# Designing a minibinder against a YbaB/EbfC family protein

A histidine on a loop, followed by an arginine and a glycine, marks one end of a site otherwise built mostly from alanine-rich helices. The target is a YbaB/EbfC family nucleoid-associated protein from Sanguibacter, possibly just one domain of it.

Target sequence: MTEQELAGQVEAALAQAHRAAARARRASAEIEDLRGTGRSAGGVTAEVDHRGLVQDVRVPPSAMDLGKDGLRDAILGAVADAQSDLRAQAREIVPDTEPPRPPAESTEVLDLADRLVRGRP

Starting binder, 92 residues: MSKKEKKKEKKLLKAIKKFVKENEKLIEKLVKLPINSEVVLKLLESLAEAIEPFIELLEKAKFDSEEMQKAIKELKNLLSNLKKNIKKIKKN

Backbone model:
């Protein structure tokens, strides 16, 4: 492989690494803006930030009929539901499918050609 | 080397150093995200999968300069740190 071809492939690999880093940075920023919302018995709702920390709990008048233990359970359930919602949203930002990497064959061909070129003093 | 080759190598050296510095910070941020470990894992793995072929090509180029070898070592350390974090997350 010529020195020009190797340089081109090095530049392409660097660009690929930059694109992966850029995707990760964007995903991280989008995740930091996420808010989870959840709902439970009695119309109790909760909101969590991207860390899963509770930011708000709303208890409508109908929730007051649940009694102390029922209300406690509803609040905990709403928070858990909000945290589950947060995780589902985060999963959507980073989908399961990614483009495949270049075949190992091209790497092997580059390796052989590079030895022929770079092995000279 | 020719003047043209030395200029290209200096540009690549600068790009590698910048990439390492920026992505050390990115890895720190990603591992601190307080969300699903599977999401963080996917992000770290995607980054590692892109960096690994880049290092392989740099190794094949067999740069002789001490500065370039140091930069490649720093990039390898970045990948090693990535892999350590991926392994840590998979165990939890």

The binder's first two helices lie along the target's long first helix, and the loop between them approaches target H50 and R51. Each step makes one change to the parent sequence, the best binder so far. Every structure and outcome here is predicted by computer, and none comes from an experiment.

## L26F

Binder L26, in helix 1, rests on target A21, A24 and R25. What does phenylalanine do there?

The ranking hardly moves, so leucine stays. The ring keeps A24 and R25 but trades A21 for S28, and that exchange seems to be an even one.

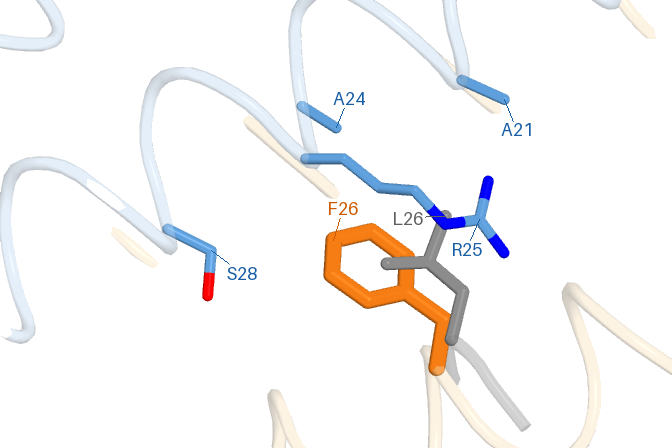
L26F near target A21, A24, R25 and S28, with the old side chain gray, the new one orange and target residues blue. Throughout, dashed lines are the polar contacts of just the one model drawn; the discussion ignores those that don't recur across predictions.

## P34Y

In the binder's loop, P34 leans against target H50 and R51. How does tyrosine compare?

The two rank about equally, and proline remains. Tyrosine finds no lasting contact, but neighboring binder I35 picks up target R51 and G52, which may compensate.

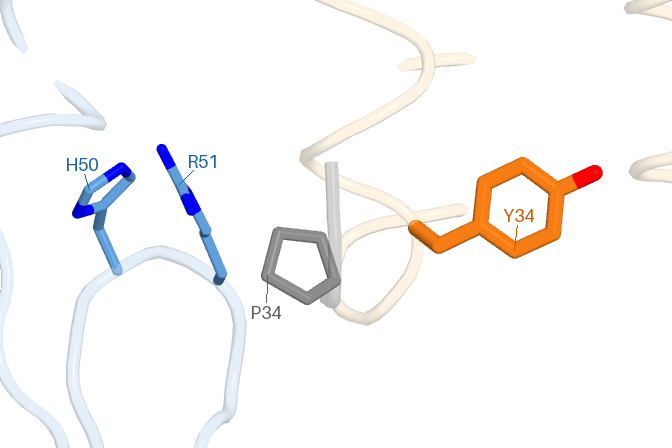
P34Y with target H50 and R51.

## F19L

Binder F19 extends from helix 1 onto target A17 and H18. What follows from exchanging it for leucine?

Predicted affinity rises, and F19L enters the parent sequence. Leucine touches only A17. Meanwhile binder A15 meets target L14, binder I35 reaches target R51, and binder E22 swaps a backbone hydrogen bond to target R25 for a salt bridge. A smaller side chain may let the helices settle together more comfortably.

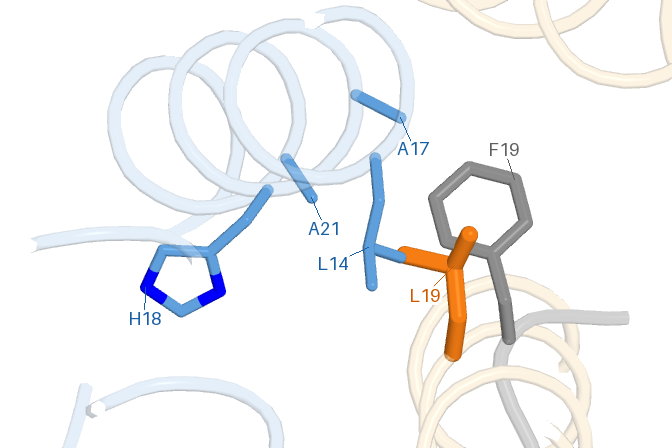
F19L among target L14, A17, H18 and A21.

## L30K

Late in helix 1, binder L30 only grazes target S28. How does lysine fare in its place?

It ranks worse and is dropped. Lysine hydrogen-bonds to S28 and pairs with target E32, but binder L26 loses target R25 and binder L33 loses target I31. The polar gains probably fail to repay the disturbed packing and the cost of pulling a charge out of water.

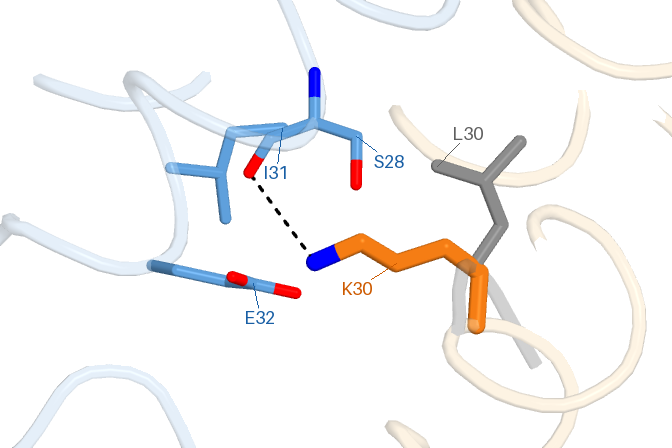
L30K beside target S28, I31 and E32.

## S80K

Binder S80, in helix 3, has no regular contact with the target. Does lysine there matter?

The score is essentially unmoved, and serine stays. Lysine makes no contact either, as expected away from the interface.

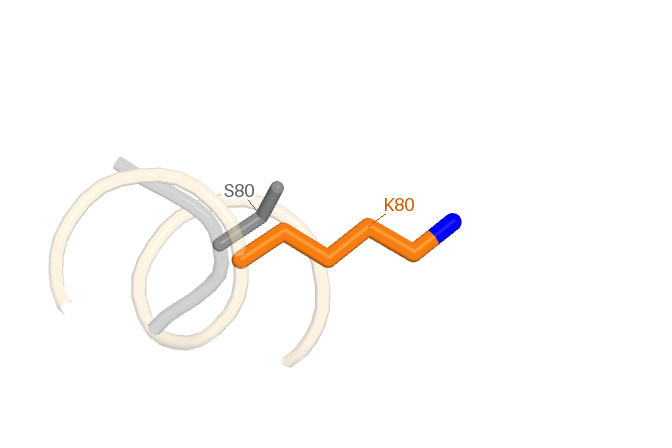
S80K, with no target residue close enough to draw.

## L43F

From helix 2, binder L43 nestles among target A24, A27 and V94. What happens with phenylalanine?

The variant is inferior by the score, so leucine is retained. The ring adds target R23, I93 and P95 to the old contacts, but binder V39 and K42 both lose target V94, and K42 loses its salt bridge to target D96. The extra bulk appears to displace its neighbors.

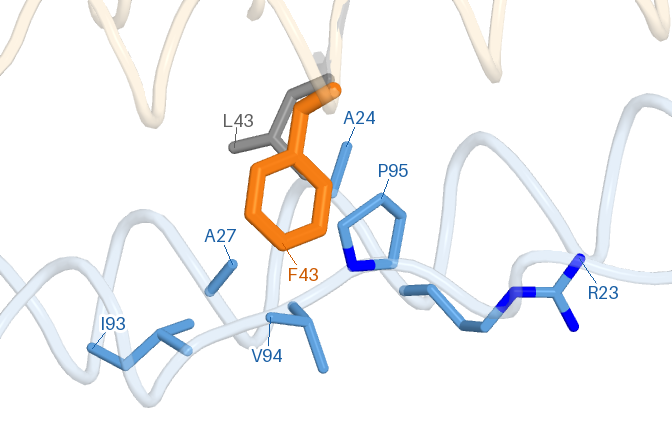
L43F amid target R23, A24, A27, I93, V94 and P95.

## E38Q

Binder E38, early in helix 2, forms a salt bridge with target R91 but also lies near the like-charged target D96. What does neutral glutamine bring?

Predicted affinity holds level, and glutamate stays. Glutamine has no stable partner. Removing an attraction and a repulsion together may simply balance out.

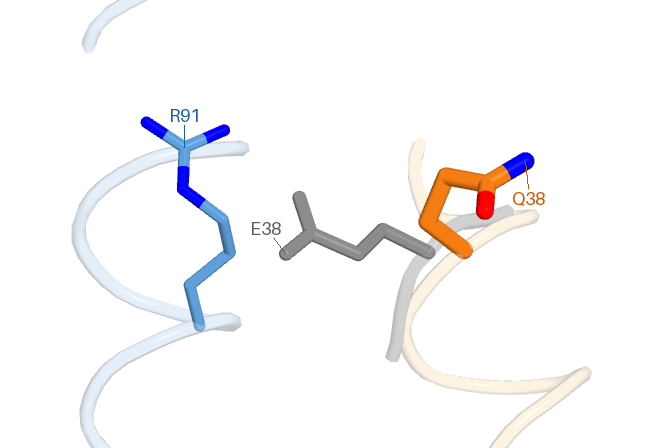
E38Q with target R91.

## F54Y

Further along helix 2, binder F54 covers target A13 and L14. What is the effect of adding a hydroxyl?

Tyrosine ranks lower and is set aside. It keeps both contacts and also reaches target V10. All of these side chains are nonpolar, so the hydroxyl probably lacks a hydrogen-bonding partner to replace water.

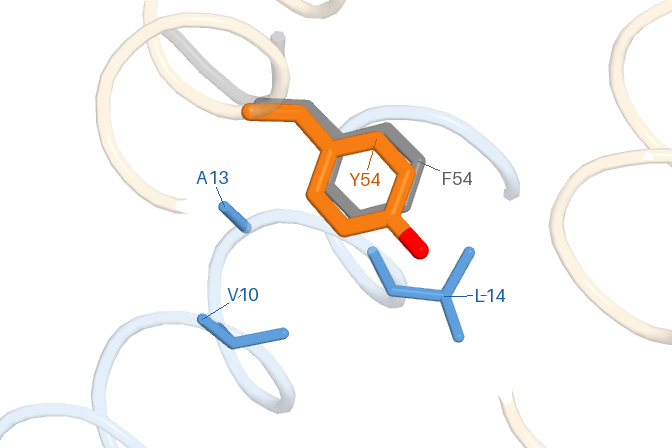
F54Y over target V10, A13 and L14.

## K60R

Near the end of helix 2, binder K60 lies against target L6. Does arginine behave differently?

The ranking is much the same, leaving lysine in place. Arginine also rests on L6, so either long, positive side chain seems adequate.

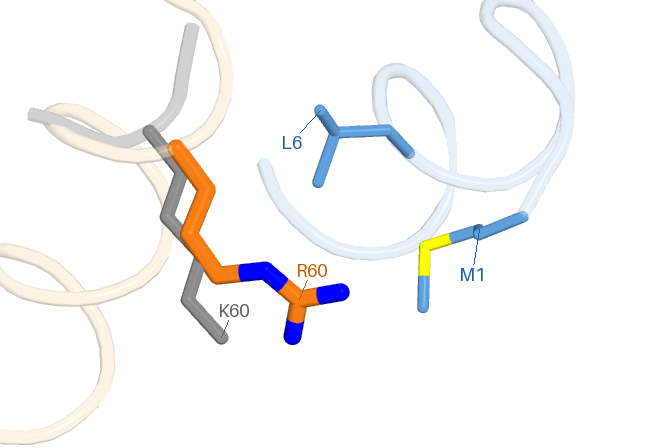
K60R near target M1 and L6.

## N23L

Binder N23, in helix 1, just brushes target A21. Where does leucine leave the design?

It stays about level, and the change is not adopted. Leucine likewise only skims A21, while contacts elsewhere come and go. Its hydrophobic surface apparently finds little to cover.

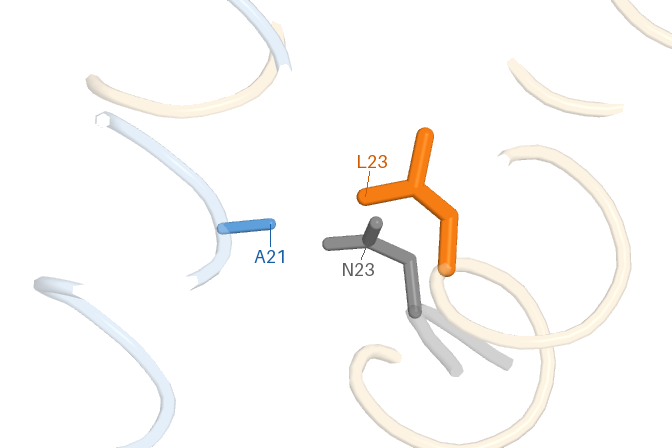
N23L next to target A21.

## K18T

Binder K18, also in helix 1, makes glancing contact with G119 in the target's tail. What comes of threonine?

Neither version is clearly superior by the score, so lysine remains. Threonine loses the contact, which presumably contributed little.

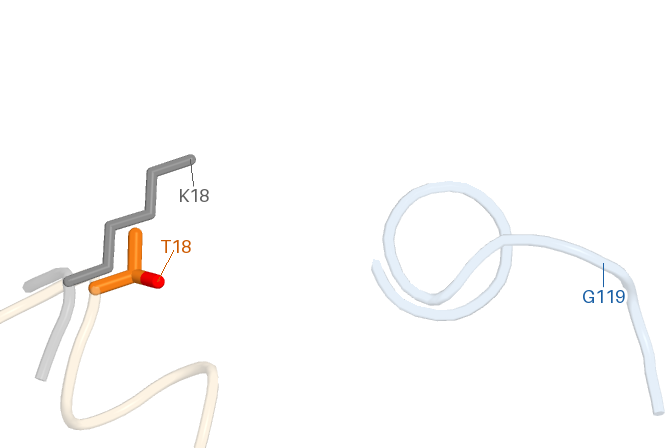
K18T with target G119.

## E38F

Binder E38 still sits against target R91, paired with its charge and close to target D96. How does an aromatic ring do here?

Predicted affinity falls, and the change is discarded. Phenylalanine scarcely meets R91, and the salt bridges from binder E22 to target R25 and binder K42 to target D96 disappear. Since glutamine was tolerated, losing the charge at 38 is an unlikely explanation. A bulky hydrophobic group in polar surroundings is more plausible.

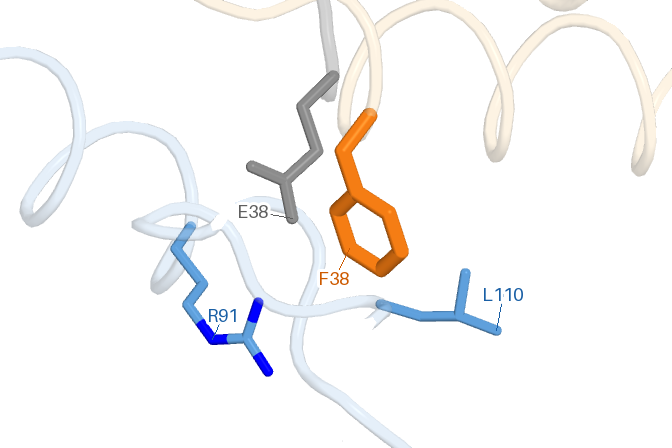
E38F near target R91 and L110.

## L43W

Binder L43 occupies the space bounded by target A24, A27 and V94. What does tryptophan do in it?

The design ranks far worse, and leucine stays. Tryptophan keeps the alanines and reaches target I31 and P95, but loses V94. Binder V39 also leaves target A90, and binder E38 loses its salt bridge to target R91. Taken with phenylalanine, this suggests that the penalty grows with side-chain size.

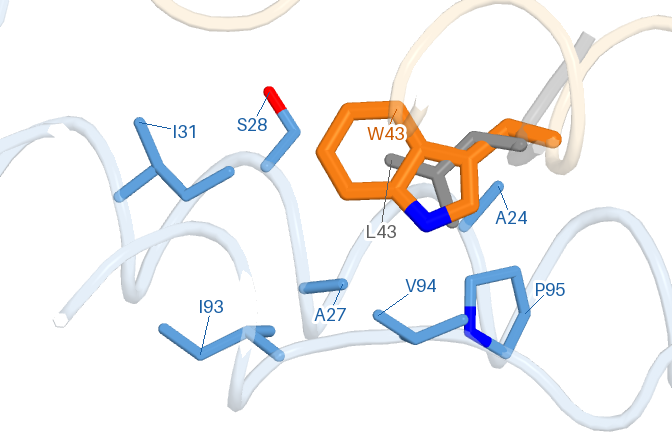
L43W among target A24, A27, S28, I31, I93, V94 and P95.

## N36M

In the parent sequence, binder loop residue N36 touches target A90. What results from putting methionine there?

This variant ranks higher, and N36M joins F19L in the parent sequence. Methionine keeps A90 and extends to target I31, H50 and L86, while binder L33 shifts from I31 to target R51. The flexible, nonpolar chain likely fills a largely hydrophobic recess that asparagine is too short and polar to use.

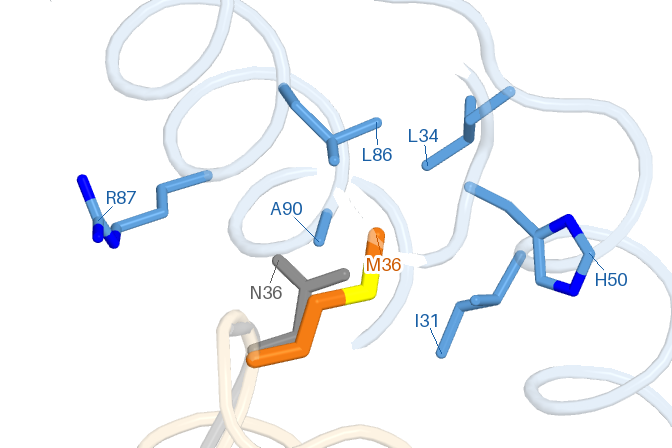
N36M with target I31, L34, H50, L86, R87 and A90.

## E49K

Binder E49, in helix 2, has no consistent partner on the target. Does reversing its charge register?

Predicted affinity barely changes, and glutamate is kept. Lysine finds no partner either, so the position probably faces solvent.

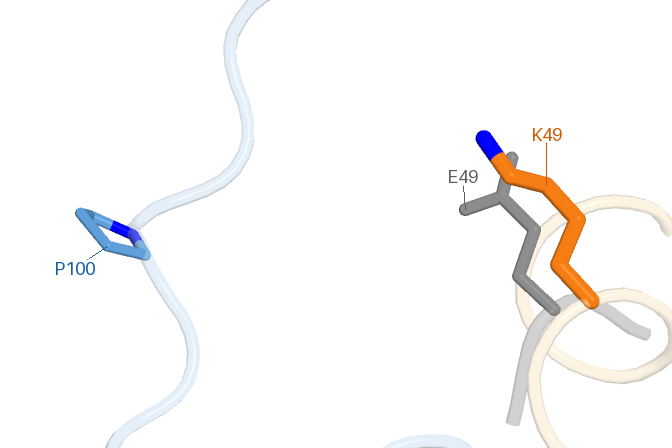
E49K near target P100.

## L43W with M36 present

With methionine now in the loop, binder L43 still contacts target A24, A27 and V94. How does tryptophan perform in this setting?

It is greatly inferior by the score and is again rejected. As before, it gives up V94 and touches A24, A27, I31 and P95. Little else is lost this time, which points to a poor fit at position 43 itself.

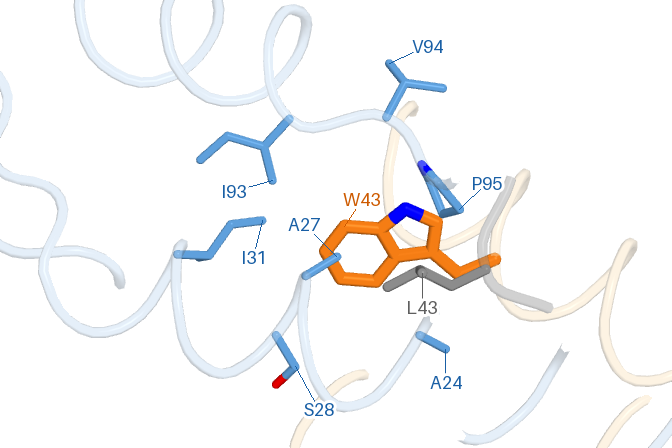
L43W with target A24, A27, S28, I31, I93, V94 and P95.

## F54L

Binder F54 lies over target A13 and L14. What if leucine replaces the ring?

The result is close to a tie, and phenylalanine stays. Leucine holds the same contacts, and binder K8 gains a salt bridge to target E11. Alongside the tyrosine result, this suggests that nonpolar character matters more here than aromaticity.

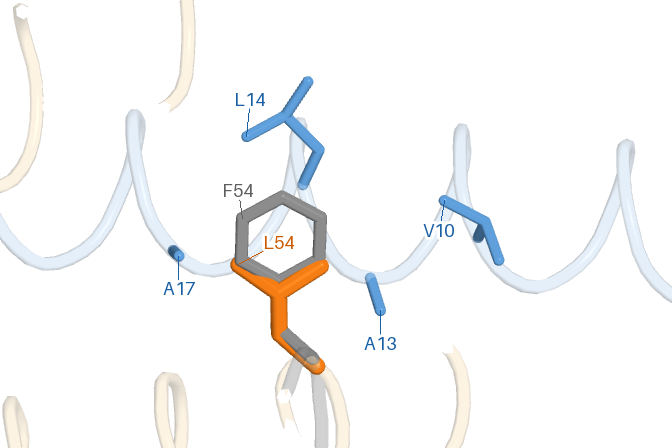
F54L over target V10, A13, L14 and A17.

## A50V

Binder A50, midway along helix 2, lightly touches target A13, Q16, A17 and A20. What does valine make of this spot?

It ranks about the same and is not carried forward. Valine sits more firmly on A17 and A20, though its lower helix propensity may offset that.

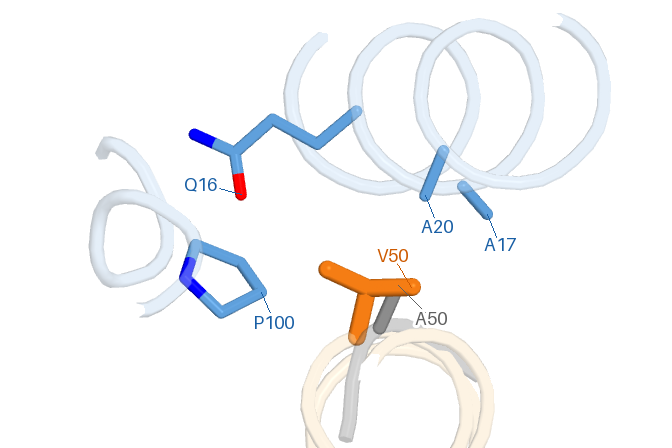
A50V near target Q16, A17, A20 and P100.

## L12D

Binder L12, in helix 1, contacts target V10. How does the design respond to aspartate?

The ranking shows no real shift, and leucine remains. Aspartate loses V10 and brings a negative charge near target E11. Both effects look unfavorable, so the contacts do not explain the tie.

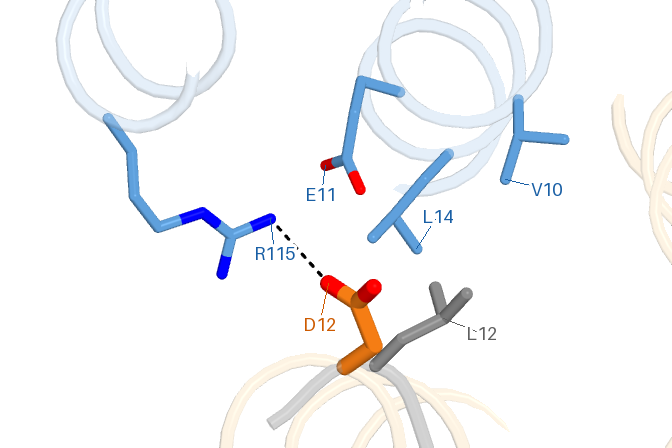
L12D with target V10, E11, L14 and R115.

## The resulting binder

The best design overall carries F19L/N36M. It ranks better than the starting binder, and its interface is predicted with confidence.

Final sequence: MSKKEKKKEKKLLKAIKKLVKENEKLIEKLVKLPIMSEVVLKLLESLAEAIEPFIELLEKAKFDSEEMQKAIKELKNLLSNLKKNIKKIKKN

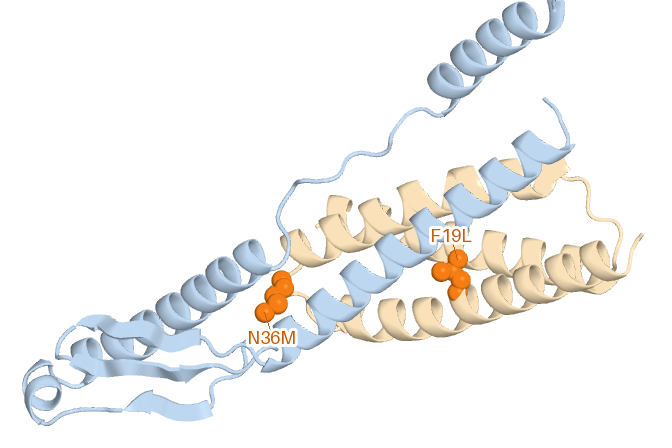
The final complex, with the target pale blue, the binder pale orange and the side chains changed from the start shown as orange spheres.

## What this target wants

The predictions favor moderately sized nonpolar side chains along the target's first helix. Binder L19 and L47 cover target A17, A20 and A21, while binder L43 fits among target A24, A27 and V94. Position 43 is the most sensitive one tested: phenylalanine is unfavorable and tryptophan much more so. Over target A13 and L14, binder position 54 accepts phenylalanine or leucine but disfavors tyrosine.

In the binder's loop, methionine at 36 is favored over asparagine for the recess formed by target I31, H50, L86 and A90. Binder I35 and V39 extend this packing, although neither was varied.

Salt bridges from binder E22, K29 and E38 to target R25, E32 and R91 border the interface. The E38 bridge appears dispensable, but that position does better polar than with phenylalanine. Binder position 30 prefers leucine to lysine, and the changes tried at 12, 18, 23, 26, 34, 49, 50, 60 and 80 make little difference. Overall, the predictions favor side chains that fit the available space, and they often penalize added bulk or polarity at packed positions even when it brings new contacts.